The binder, an antibody Fv, covered a mostly helical surface and an adjoining loop on a DUF503 domain-containing protein from Actinomycetota. This surface mixed charged side chains, mainly arginines, with aromatic and small nonpolar ones.

Target sequence: MFTGILELDLLLGDVHSLKEKRTVVRPIVSEVRRRFEVAVAEVGHLQLHRRSLIGVAVVAPDAAHCRRVLDACERWVVARPEIEVLSAHQRLVGDDDEFEAPDVGDDEPSFAQPRQRPGEEDQP

Starting design: VH: QVQLVQSGAEVKKPGASVKVSCKAFGYTFTENIIHWVRQAPGQGLEWVGWINPYSGATNYAQKFQGRVTMTRDTSISTAYMELSRLRSDDTAVYYCARYDYLYNNFDIWGQGTMVTVSS VL: DIQMTQSPSSVSASVGDRVTIACRASESIRDYLNWYQQRPGKAPQLLIYAASTLQSGVPSRFSGSGSGTDFTLTINSLQPEDFATYYCQQIHNLIATFGGGTKLEIK

Backbone model:
């Protein structure tokens, strides 16, 4: 059994409230779930009105099927004109192996003060 | 059954415009991008561009920028490609094709529309 | 842009022969390589996708292989209906590029 994981970091242009953010993000999440029959939710940047982190998960008997489904999800989301995809990261977990090391880049926190993130303003 | 049905053959003079239609049957028209591809007589396939029927967003091959316009009418499930300032080397069969997001291919093609440009 | 180079441009073969057609991408496309069959006077039809997966209804005498940049289409035991033109294709960021085509003619 393989589990595929996709993380999509989205920038939302011209959004000024969490209510407005939901009108952009909810349809995207709903369509990805319906079209590709995957688990999908907003999993980060929950308090930011101009950012959204979308997580996608799929299980399949082989790795190629997982990759195909996640690639399809990514292609569909990238094609949305209402958002910009800042990054997309995929990884696979097999049932006979250790975890594949996450391919999330160099975002381990340092012992120094955390960097400010663009669009972190929280507006109700 | 899923199919794309295109408008009939056109004969045009150089400098004119042509508008080809592509009507979708058997699926939700707004769910899939429509690509346009042409084929000059005896030649290979050449990508023209795509339209997203949901949003109306388009992307055109650089060769056709400024001469091609893709539109759609969601109420009749129809995509259109208009090519202006026609010249003799625009003579081709023009196809519409449905993009399959899951498998990254063109799974359904229209029957093609012959456009002949001659003086 | 990713260029697709297809060879040979034409092949003469007899019914029952085995034919191999090559397609090369200018950079890696993993396994996102499609093959289309176009019979004379007809629209192209999807034959193989994901380099090696047969479209529904395609006979098992067709097979595809390859990944990265080098791909092949193989037709075992040619039938009369297989005499057509074959195109490879990739799609990246919704931009499609086709190979130049291989015309398969009866000998």
């Amino acid at each position: 059994m393989f589990t595929g994981i996709l993380e999509l970091d989205l920038l939302l242009g011209d959004v000024h409230s969490l209510k407005e953010k939901r009108t952009v993000v909810r349809p995207i999440v709903s369509e990805v779930r319906r079209r590709f029959e995957v688990a999908v939710a907003e999993v980060g940047h929950l308090q930011l009105h101009r950012r959204s982190l979308i997580g996608v998960a799929v299980v399949a008997p082989d790795a190629a099927h997982c990759r195909r489904v996640l690639d399809a999800c990514e292609r569909w989301v990238v094609a949305r004109p209402e958002i910009e995809v800042l990054s997309a990261h995929q990884r696979l977990v097999g049932d006979d192996d250790e975890f594949e090391a996450p391919d999330v880049g160099d975002d381990e926190p340092s012992f120094a003060q955390p960097r400010q993130r663009p669009g972190e303003e929280d507006q109700p | 059954q899923v199919q794309l049905v295109q408008s009939g053959a056109e004969v045009k003079k150089p400098g004119a415009s042509v508008k080809v239609s592509c009507k979708a049957f058997g699926y939700t028209f707004t769910e899939n991008i429509i690509h346009w591809v042409r084929q000059a007589p005896g030649q290979g396939l050449e990508w023209v561009g795509w339209i997203n029927p949901y949003s109306g967003a388009t992307n055109y091959a650089q060769k056709f920028q400024g001469r091609v316009t893709m539109t759609r009418d969601t109420s009749i499930s129809t995509a259109y490609m208009e090519l202006s300032r026609l010249r003799s080397d625009d003579t081709a069969v023009y196809y519409c094709a449905r993009y399959d997001y899951l498998y990254n291919n063109f799974d359904i093609w229209g029957q093609g529309t012959m456009v002949t440009v001659s003086s | 842009d990713i260029q697709m180079t297809q060879s040979p441009s034409s092949v003469s073969a007899s019914v029952g022969d085995r034919v191999t057609i090559a397609c090369r991408a200018s950079e890696s496309i993993r396994d996102y390589l499609n093959w289309y069959q176009q019979r004379p006077g007809k629209a192209p039809q999807l034959l193989i996708y994901a380099a090696s997966t047969l479209q529904s209804g395609v006979p098992s005498r067709f097979s595809g292989s390859g990944s990265g940049t080098d791909f092949t289409l193989t037709i075992n035991s040619l039938q009369p209906e297989d005499f057509a033109t074959y195109y490879c294709q990739q799609i990246h960021n919704l931009i499609a590029t086709f190979g130049g085509g291989t015309k398969l003619e009866i000998k």

Structures were computed, and each change's effect was inferred from the predicted interface rather than measured. Numbering runs sequentially along each chain, not by an antibody scheme. Binder residues are marked heavy or light; all others belong to the target.

## Design 1: heavy S55G

Heavy Ser55, in CDR-H2, rested against target Pro81. Once S55G was adopted, the binder was predicted to bind more tightly, and this became the working design. Heavy Gly55 made no lasting contact, but the binder shifted and heavy Tyr54 met Arg80. Glycine's flexibility may have let the loop settle differently.

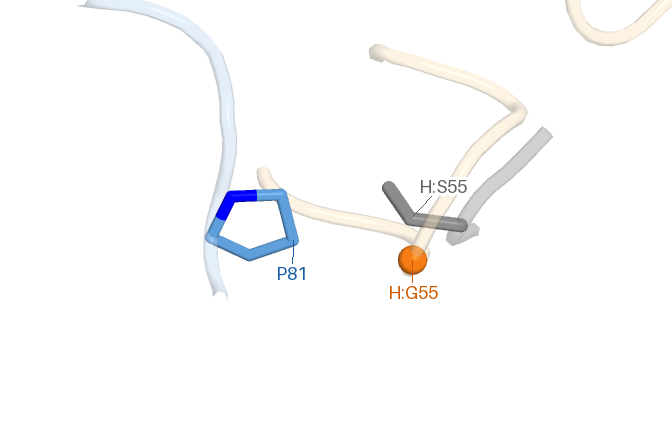
Heavy S55G beside Pro81, with the old side chain gray, the new residue orange and target residues blue. The close-ups each come from a single predicted structure, whose polar contacts are dashed; only those that persist from model to model count as bonds in the text.

## Design 2: heavy Y99N/light Y32V

Heavy Tyr99 in CDR-H3 grazed Arg75, while light Tyr32 in CDR-L1 lay against Asp71 and hydrogen-bonded to it and Arg75. Y99N/Y32V was expected to weaken binding greatly and was dropped. No reliable placement emerged, so new contacts were unknown. Valine cannot make tyrosine's side-chain hydrogen bonds, but either change could have been responsible.

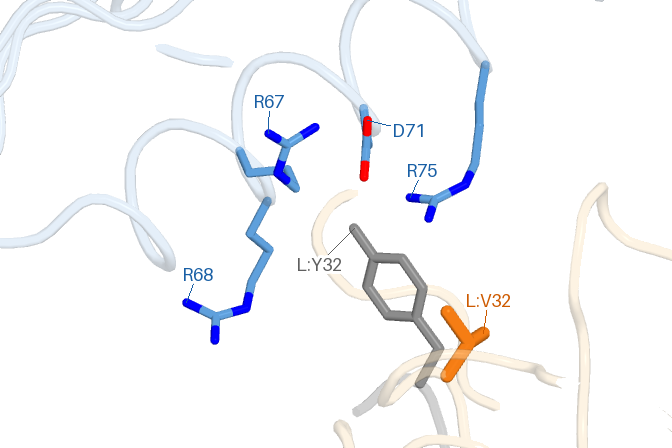
Light Y32V, overlaid on the earlier pose, near target Asp71 and Arg75.

## Design 3: heavy Y101L/light Y32R

Heavy Tyr101 in CDR-H3 nestled against Phe36, Arg75 and Trp76, and light Tyr32 bonded to Asp71 and Arg75. The predicted effect of Y101L/Y32R was weaker binding, so the working design stood. In a shifted pose, heavy Leu101 kept a backbone hydrogen bond to Arg75 but lost Phe36, and light Arg32 sat close to Arg75. Lost aromatic packing and charge repulsion may have outweighed new CDR-H2 contacts with Ala79 and Pro81.

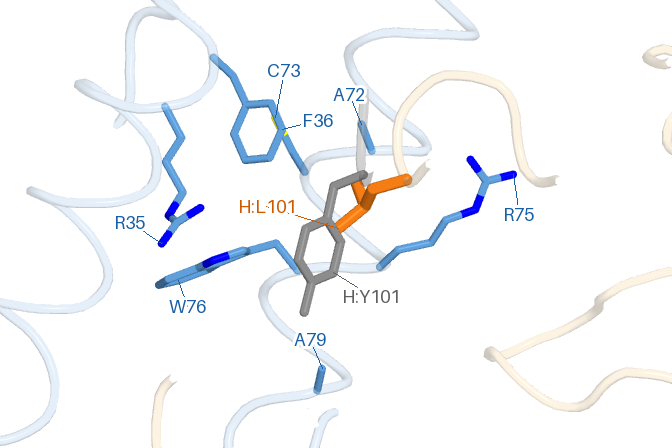
Heavy Y101L among target Phe36, Arg75 and Trp76.

## Design 4: heavy Y103F/light R30F

Heavy Tyr103 in CDR-H3 leaned on Arg68, and light Arg30 in CDR-L1 formed a salt bridge with Asp71 while lying near Arg67. As modelled, Y103F/R30F looked likely to bind far less tightly than the working design and was set aside. Its position on the target was uncertain. Phenylalanine cannot form that salt bridge, a plausible cost, though the hydroxyl of heavy Tyr103 may also have mattered.

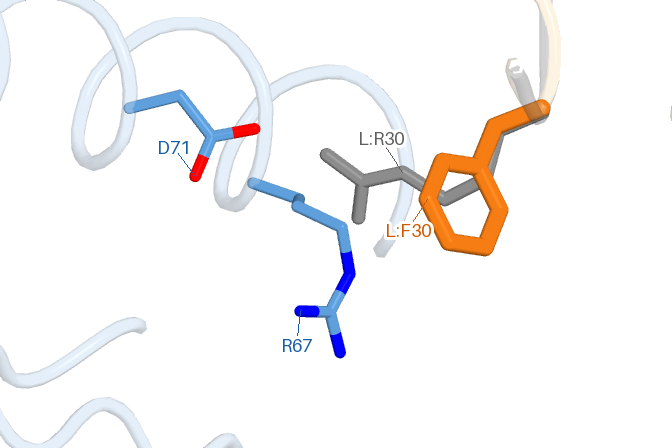
Light R30F, overlaid on the earlier pose, near target Arg67 and Asp71.

## Design 5: heavy Y54D/light Y32D

Heavy Tyr54 in CDR-H2 lay against Arg80, and light Tyr32 still bonded to Asp71 and Arg75. The predicted affinity of Y54D/Y32D rose far above that of the working design, which it replaced. Heavy Asp54 formed a salt bridge with Arg80, and light Asp32 formed one with Arg75 despite sitting near Asp71. Heavy Trp50 also met Ala79, heavy Ala57 met Pro81, and light Leu94 met Arg75. Pairing acids with arginines probably helped, though neither change was tested alone.

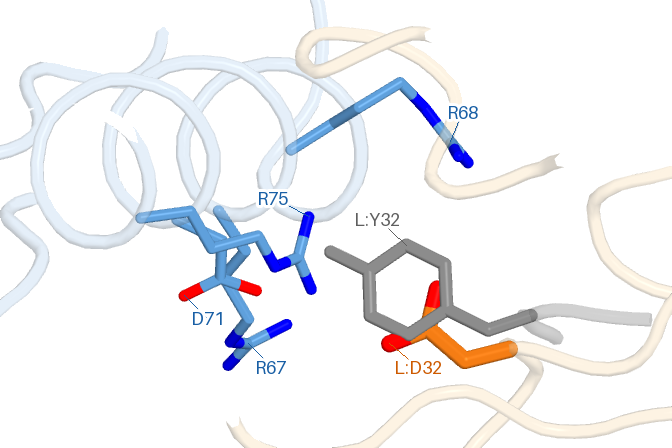
Light Y32D near target Asp71 and Arg75.

## Design 6: heavy D54Y/N104D

Here heavy Asp54, paired with Arg80, and heavy Asn104 in CDR-H3, resting on Arg75, were changed. Computed binding was greatly diminished, and neither change was kept. Heavy Asp104 gained a salt bridge with Arg75, but heavy Tyr54 merely lay against Arg80, heavy Trp50 lost Ala79, and light Leu94 lost Arg75. The new bridge apparently could not offset these losses.

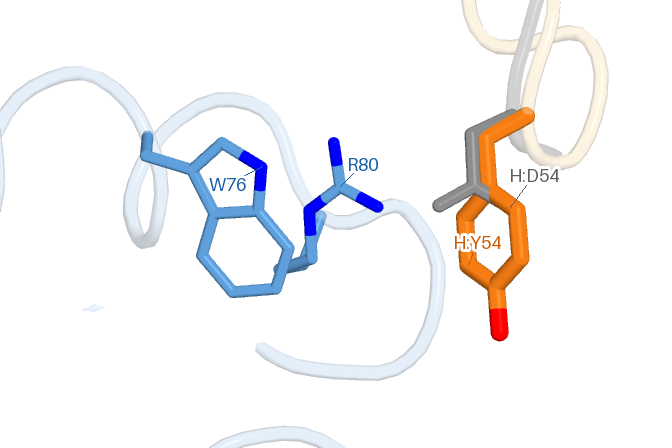
Heavy D54Y near target Trp76 and Arg80.

## Design 7: heavy Y101R/light D32Y

Heavy Tyr101 contacted Phe36, Arg75 and Trp76, and light Asp32 paired with Arg75. With Y101R/D32Y in place, the binder was predicted to bind far more loosely, and the variant was discarded. It could not be placed with confidence. Adding a positive charge and removing a negative one around Arg75 may have been unfavorable, as may losing the ring beside Phe36 and Trp76.

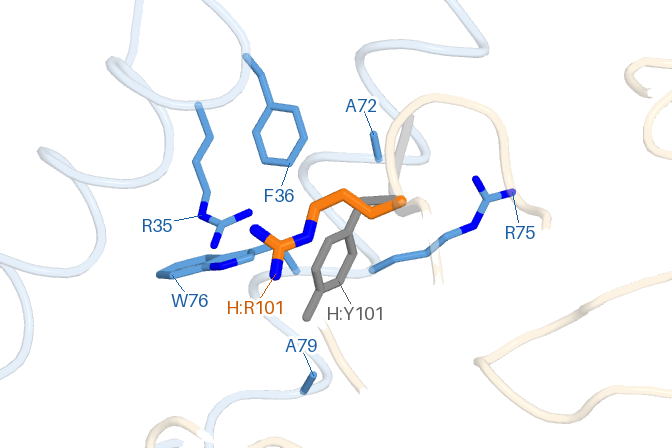
Heavy Y101R, overlaid on the earlier pose, among target Phe36, Arg75 and Trp76.

## Design 8: heavy N52W

Heavy Asn52 in CDR-H2 hydrogen-bonded to the backbone of Ala79. N52W was expected to weaken binding sharply and was not retained. Heavy Trp52 touched Trp76, Ala79 and Arg80, but the hydrogen bond disappeared, along with heavy Trp50's contact with Ala79 and light Asp32's bridge to Arg75. Extra bulk seemed a poor substitute for a well-placed polar group.

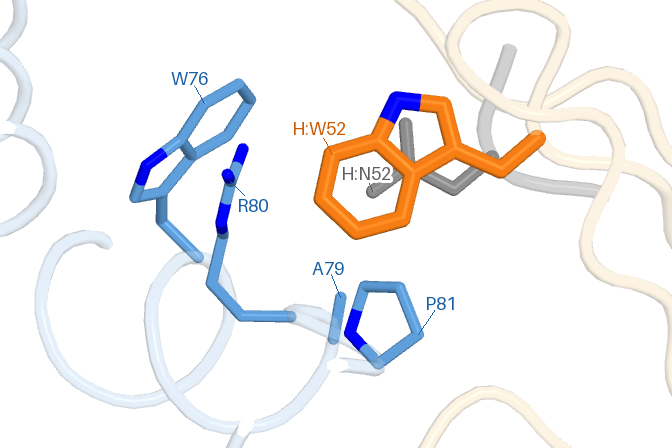
Heavy N52W near target Trp76, Ala79 and Arg80.

## Design 9: heavy I33L/A57S

Heavy Ile33 in CDR-H1 touched Ala79, and heavy Ala57 in CDR-H2 touched Pro81. What I33L/A57S did to predicted binding was leave it about the same, so the working design stayed. Heavy Ser57 kept Pro81 and added a hydrogen bond to the Ala79 backbone, while heavy Leu33 only brushed Ala79. A small gain and loss may have cancelled.

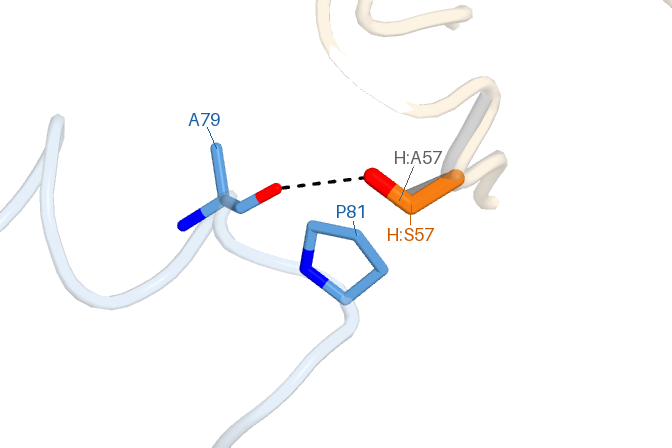
Heavy A57S near target Ala79 and Pro81.

## Design 10: heavy A57L/Y99F

Heavy Ala57 sat against Pro81, and heavy Tyr99 scarcely reached Arg75. As modelled, A57L/Y99F looked likely to bind more tightly than the working design, and both changes were carried forward. Heavy Leu57 spanned Ala79 and Pro81, heavy Phe99 pressed against Arg75, and heavy Asn104 gained a hydrogen bond to Arg75. Closer nonpolar packing at either site could explain the gain.

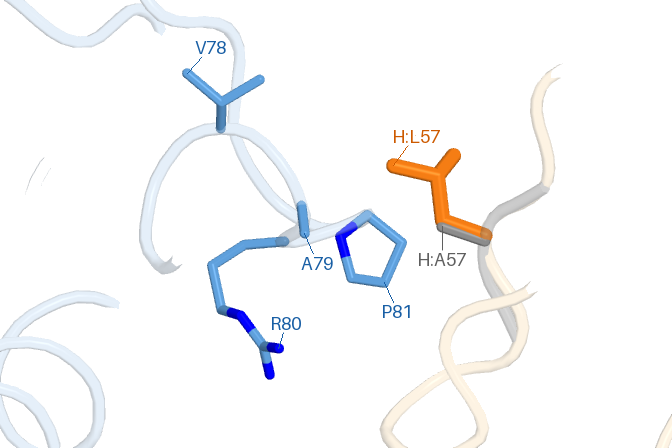
Heavy A57L near target Ala79 and Pro81.

## Design 11: heavy N52S

Heavy Asn52 still bonded to the Ala79 backbone. The predicted affinity of N52S sank below that of the working design, so asparagine stayed. Heavy Ser52 only skimmed Ala79 and Arg80, and was probably too short to make the bond.

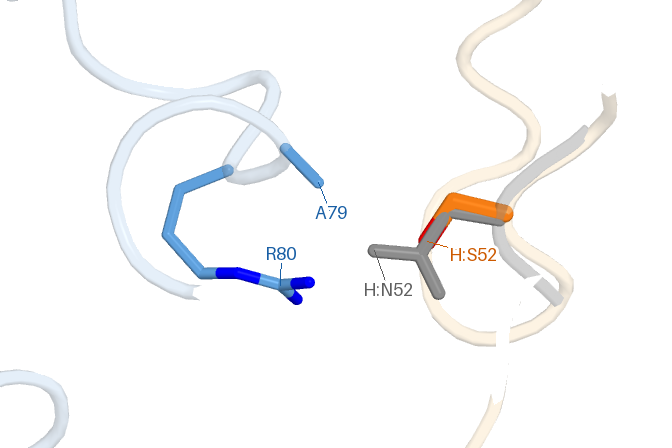
Heavy N52S near target Ala79 and Arg80.

## Design 12: heavy L57F/N104Y

Here the changes fell on heavy Leu57, which covered Ala79 and Pro81, and heavy Asn104, which touched and hydrogen-bonded to Arg75. Computed binding was much reduced, and the pair was rejected. No dependable pose was available to show why. Either ring might have crowded its site.

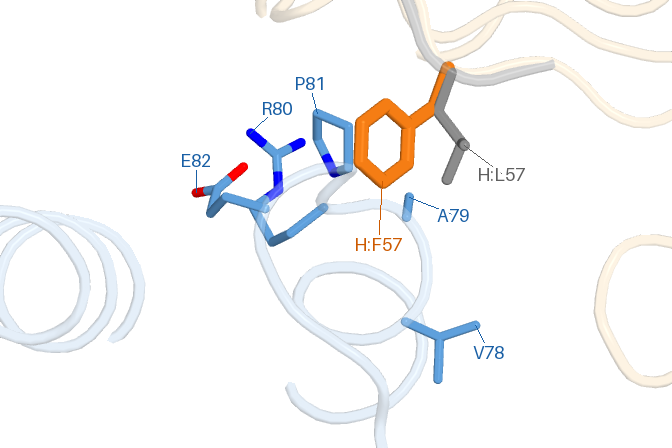
Heavy L57F, overlaid on the earlier pose, near target Ala79 and Pro81.

## Design 13: heavy D54W/N104D

Heavy Asp54 paired with Arg80, and heavy Asn104 bonded to Arg75. Once D54W/N104D was introduced, the binder was predicted to hold the target far more loosely, and the working design remained. The variant's placement was unresolved. As in design 6, an acid had moved from heavy position 54 to 104, so losing the Arg80 bridge was a plausible but unisolated cause.

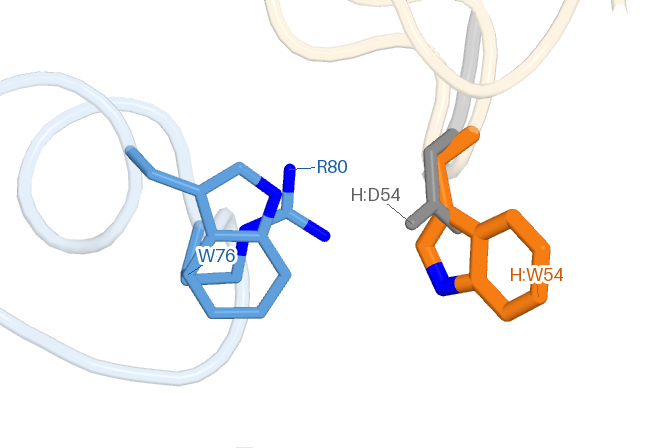
Heavy D54W, overlaid on the earlier pose, near target Trp76 and Arg80.

## Design 14: heavy L57I/F99N

Heavy Leu57 lay across Ala79 and Pro81, and heavy Phe99 against Arg75. L57I/F99N was expected to weaken binding severely and was dropped. Heavy Ile57 retained only Pro81, and heavy Asn99 made no consistent contact. Lost packing probably outweighed any relief from light Asp32 no longer sitting near Asp71.

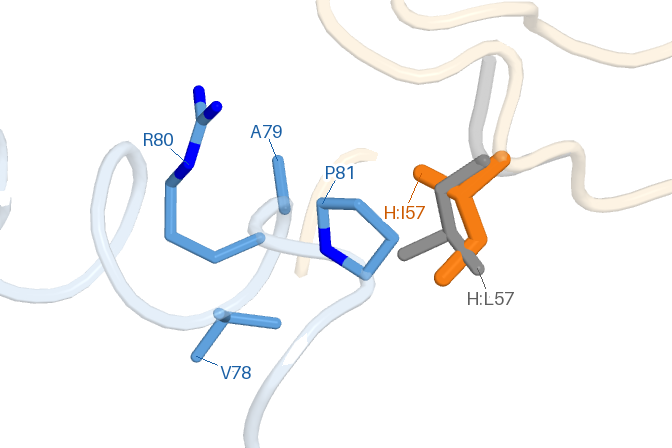
Heavy L57I near target Ala79 and Pro81.

## Design 15: heavy L57V/light R30Y

Heavy Leu57 contacted Ala79 and Pro81, while light Arg30 rested on Arg67 and bridged to Asp71. The predicted effect of L57V/R30Y was far weaker binding, and it was not adopted. The binder moved: heavy Val57 touched Gln47, light Tyr30 had no stable partner, and heavy Leu102 lost Arg68. Shortening the leucine, removing the salt bridge, or both may have unsettled the original pose.

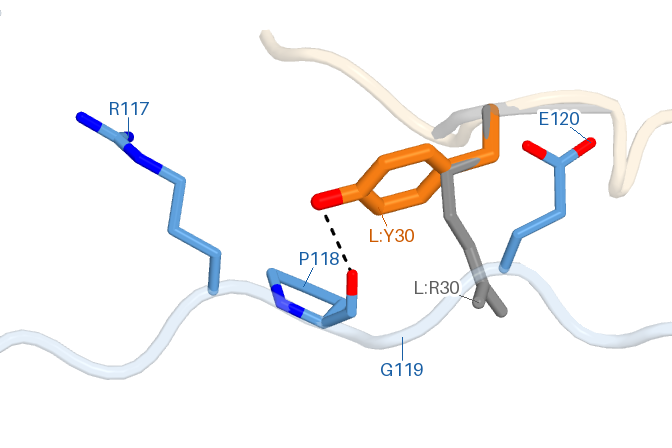
Light R30Y, with the earlier binder overlaid on the new pose, shown with target Arg117, Pro118, Gly119 and Glu120.

## What the predictions favored

Design 10 ranked best overall, with predicted binding far above the start. It carried heavy Y54D/S55G/A57L/Y99F and light Y32D.

Final design: VH: QVQLVQSGAEVKKPGASVKVSCKAFGYTFTENIIHWVRQAPGQGLEWVGWINPDGGLTNYAQKFQGRVTMTRDTSISTAYMELSRLRSDDTAVYYCARFDYLYNNFDIWGQGTMVTVSS VL: DIQMTQSPSSVSASVGDRVTIACRASESIRDDLNWYQQRPGKAPQLLIYAASTLQSGVPSRFSGSGSGTDFTLTINSLQPEDFATYYCQQIHNLIATFGGGTKLEIK

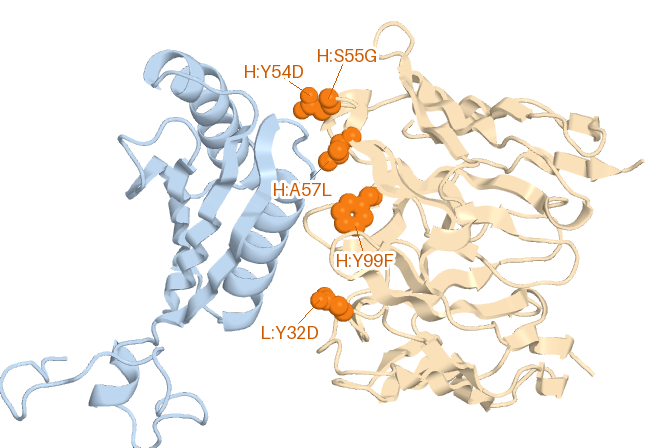
The final complex, with the target pale blue, the binder pale orange and side chains that differ from the start as orange spheres.

The predictions favored charges matched to local partners: heavy Asp54 at Arg80, heavy Glu31 at Arg34 and light Arg30 at Asp71. Light Asp32 arrived with a large predicted gain, although its bridge to Arg75 was absent from the final model.

Around Ala79 and Pro81, they favored heavy Asn52 for its bond to the target backbone, flexible heavy Gly55, and nonpolar cover from heavy Trp50 and heavy Leu57. Arg75 was held by aromatic heavy Phe99 and heavy Tyr101, the amide of heavy Asn104, and light Leu94. Heavy Tyr101 also reached Phe36 and Trp76, while heavy Leu102 and heavy Tyr103 covered Arg68.

The clearest changes to avoid were tryptophan or serine at heavy position 52. Paired changes also argued, less directly, against placing positive charge near Arg75, giving up the Arg80 or Asp71 bridges, removing the rings at heavy 99 and 101, replacing heavy Asn104, or trading heavy Leu57 for phenylalanine, isoleucine or valine.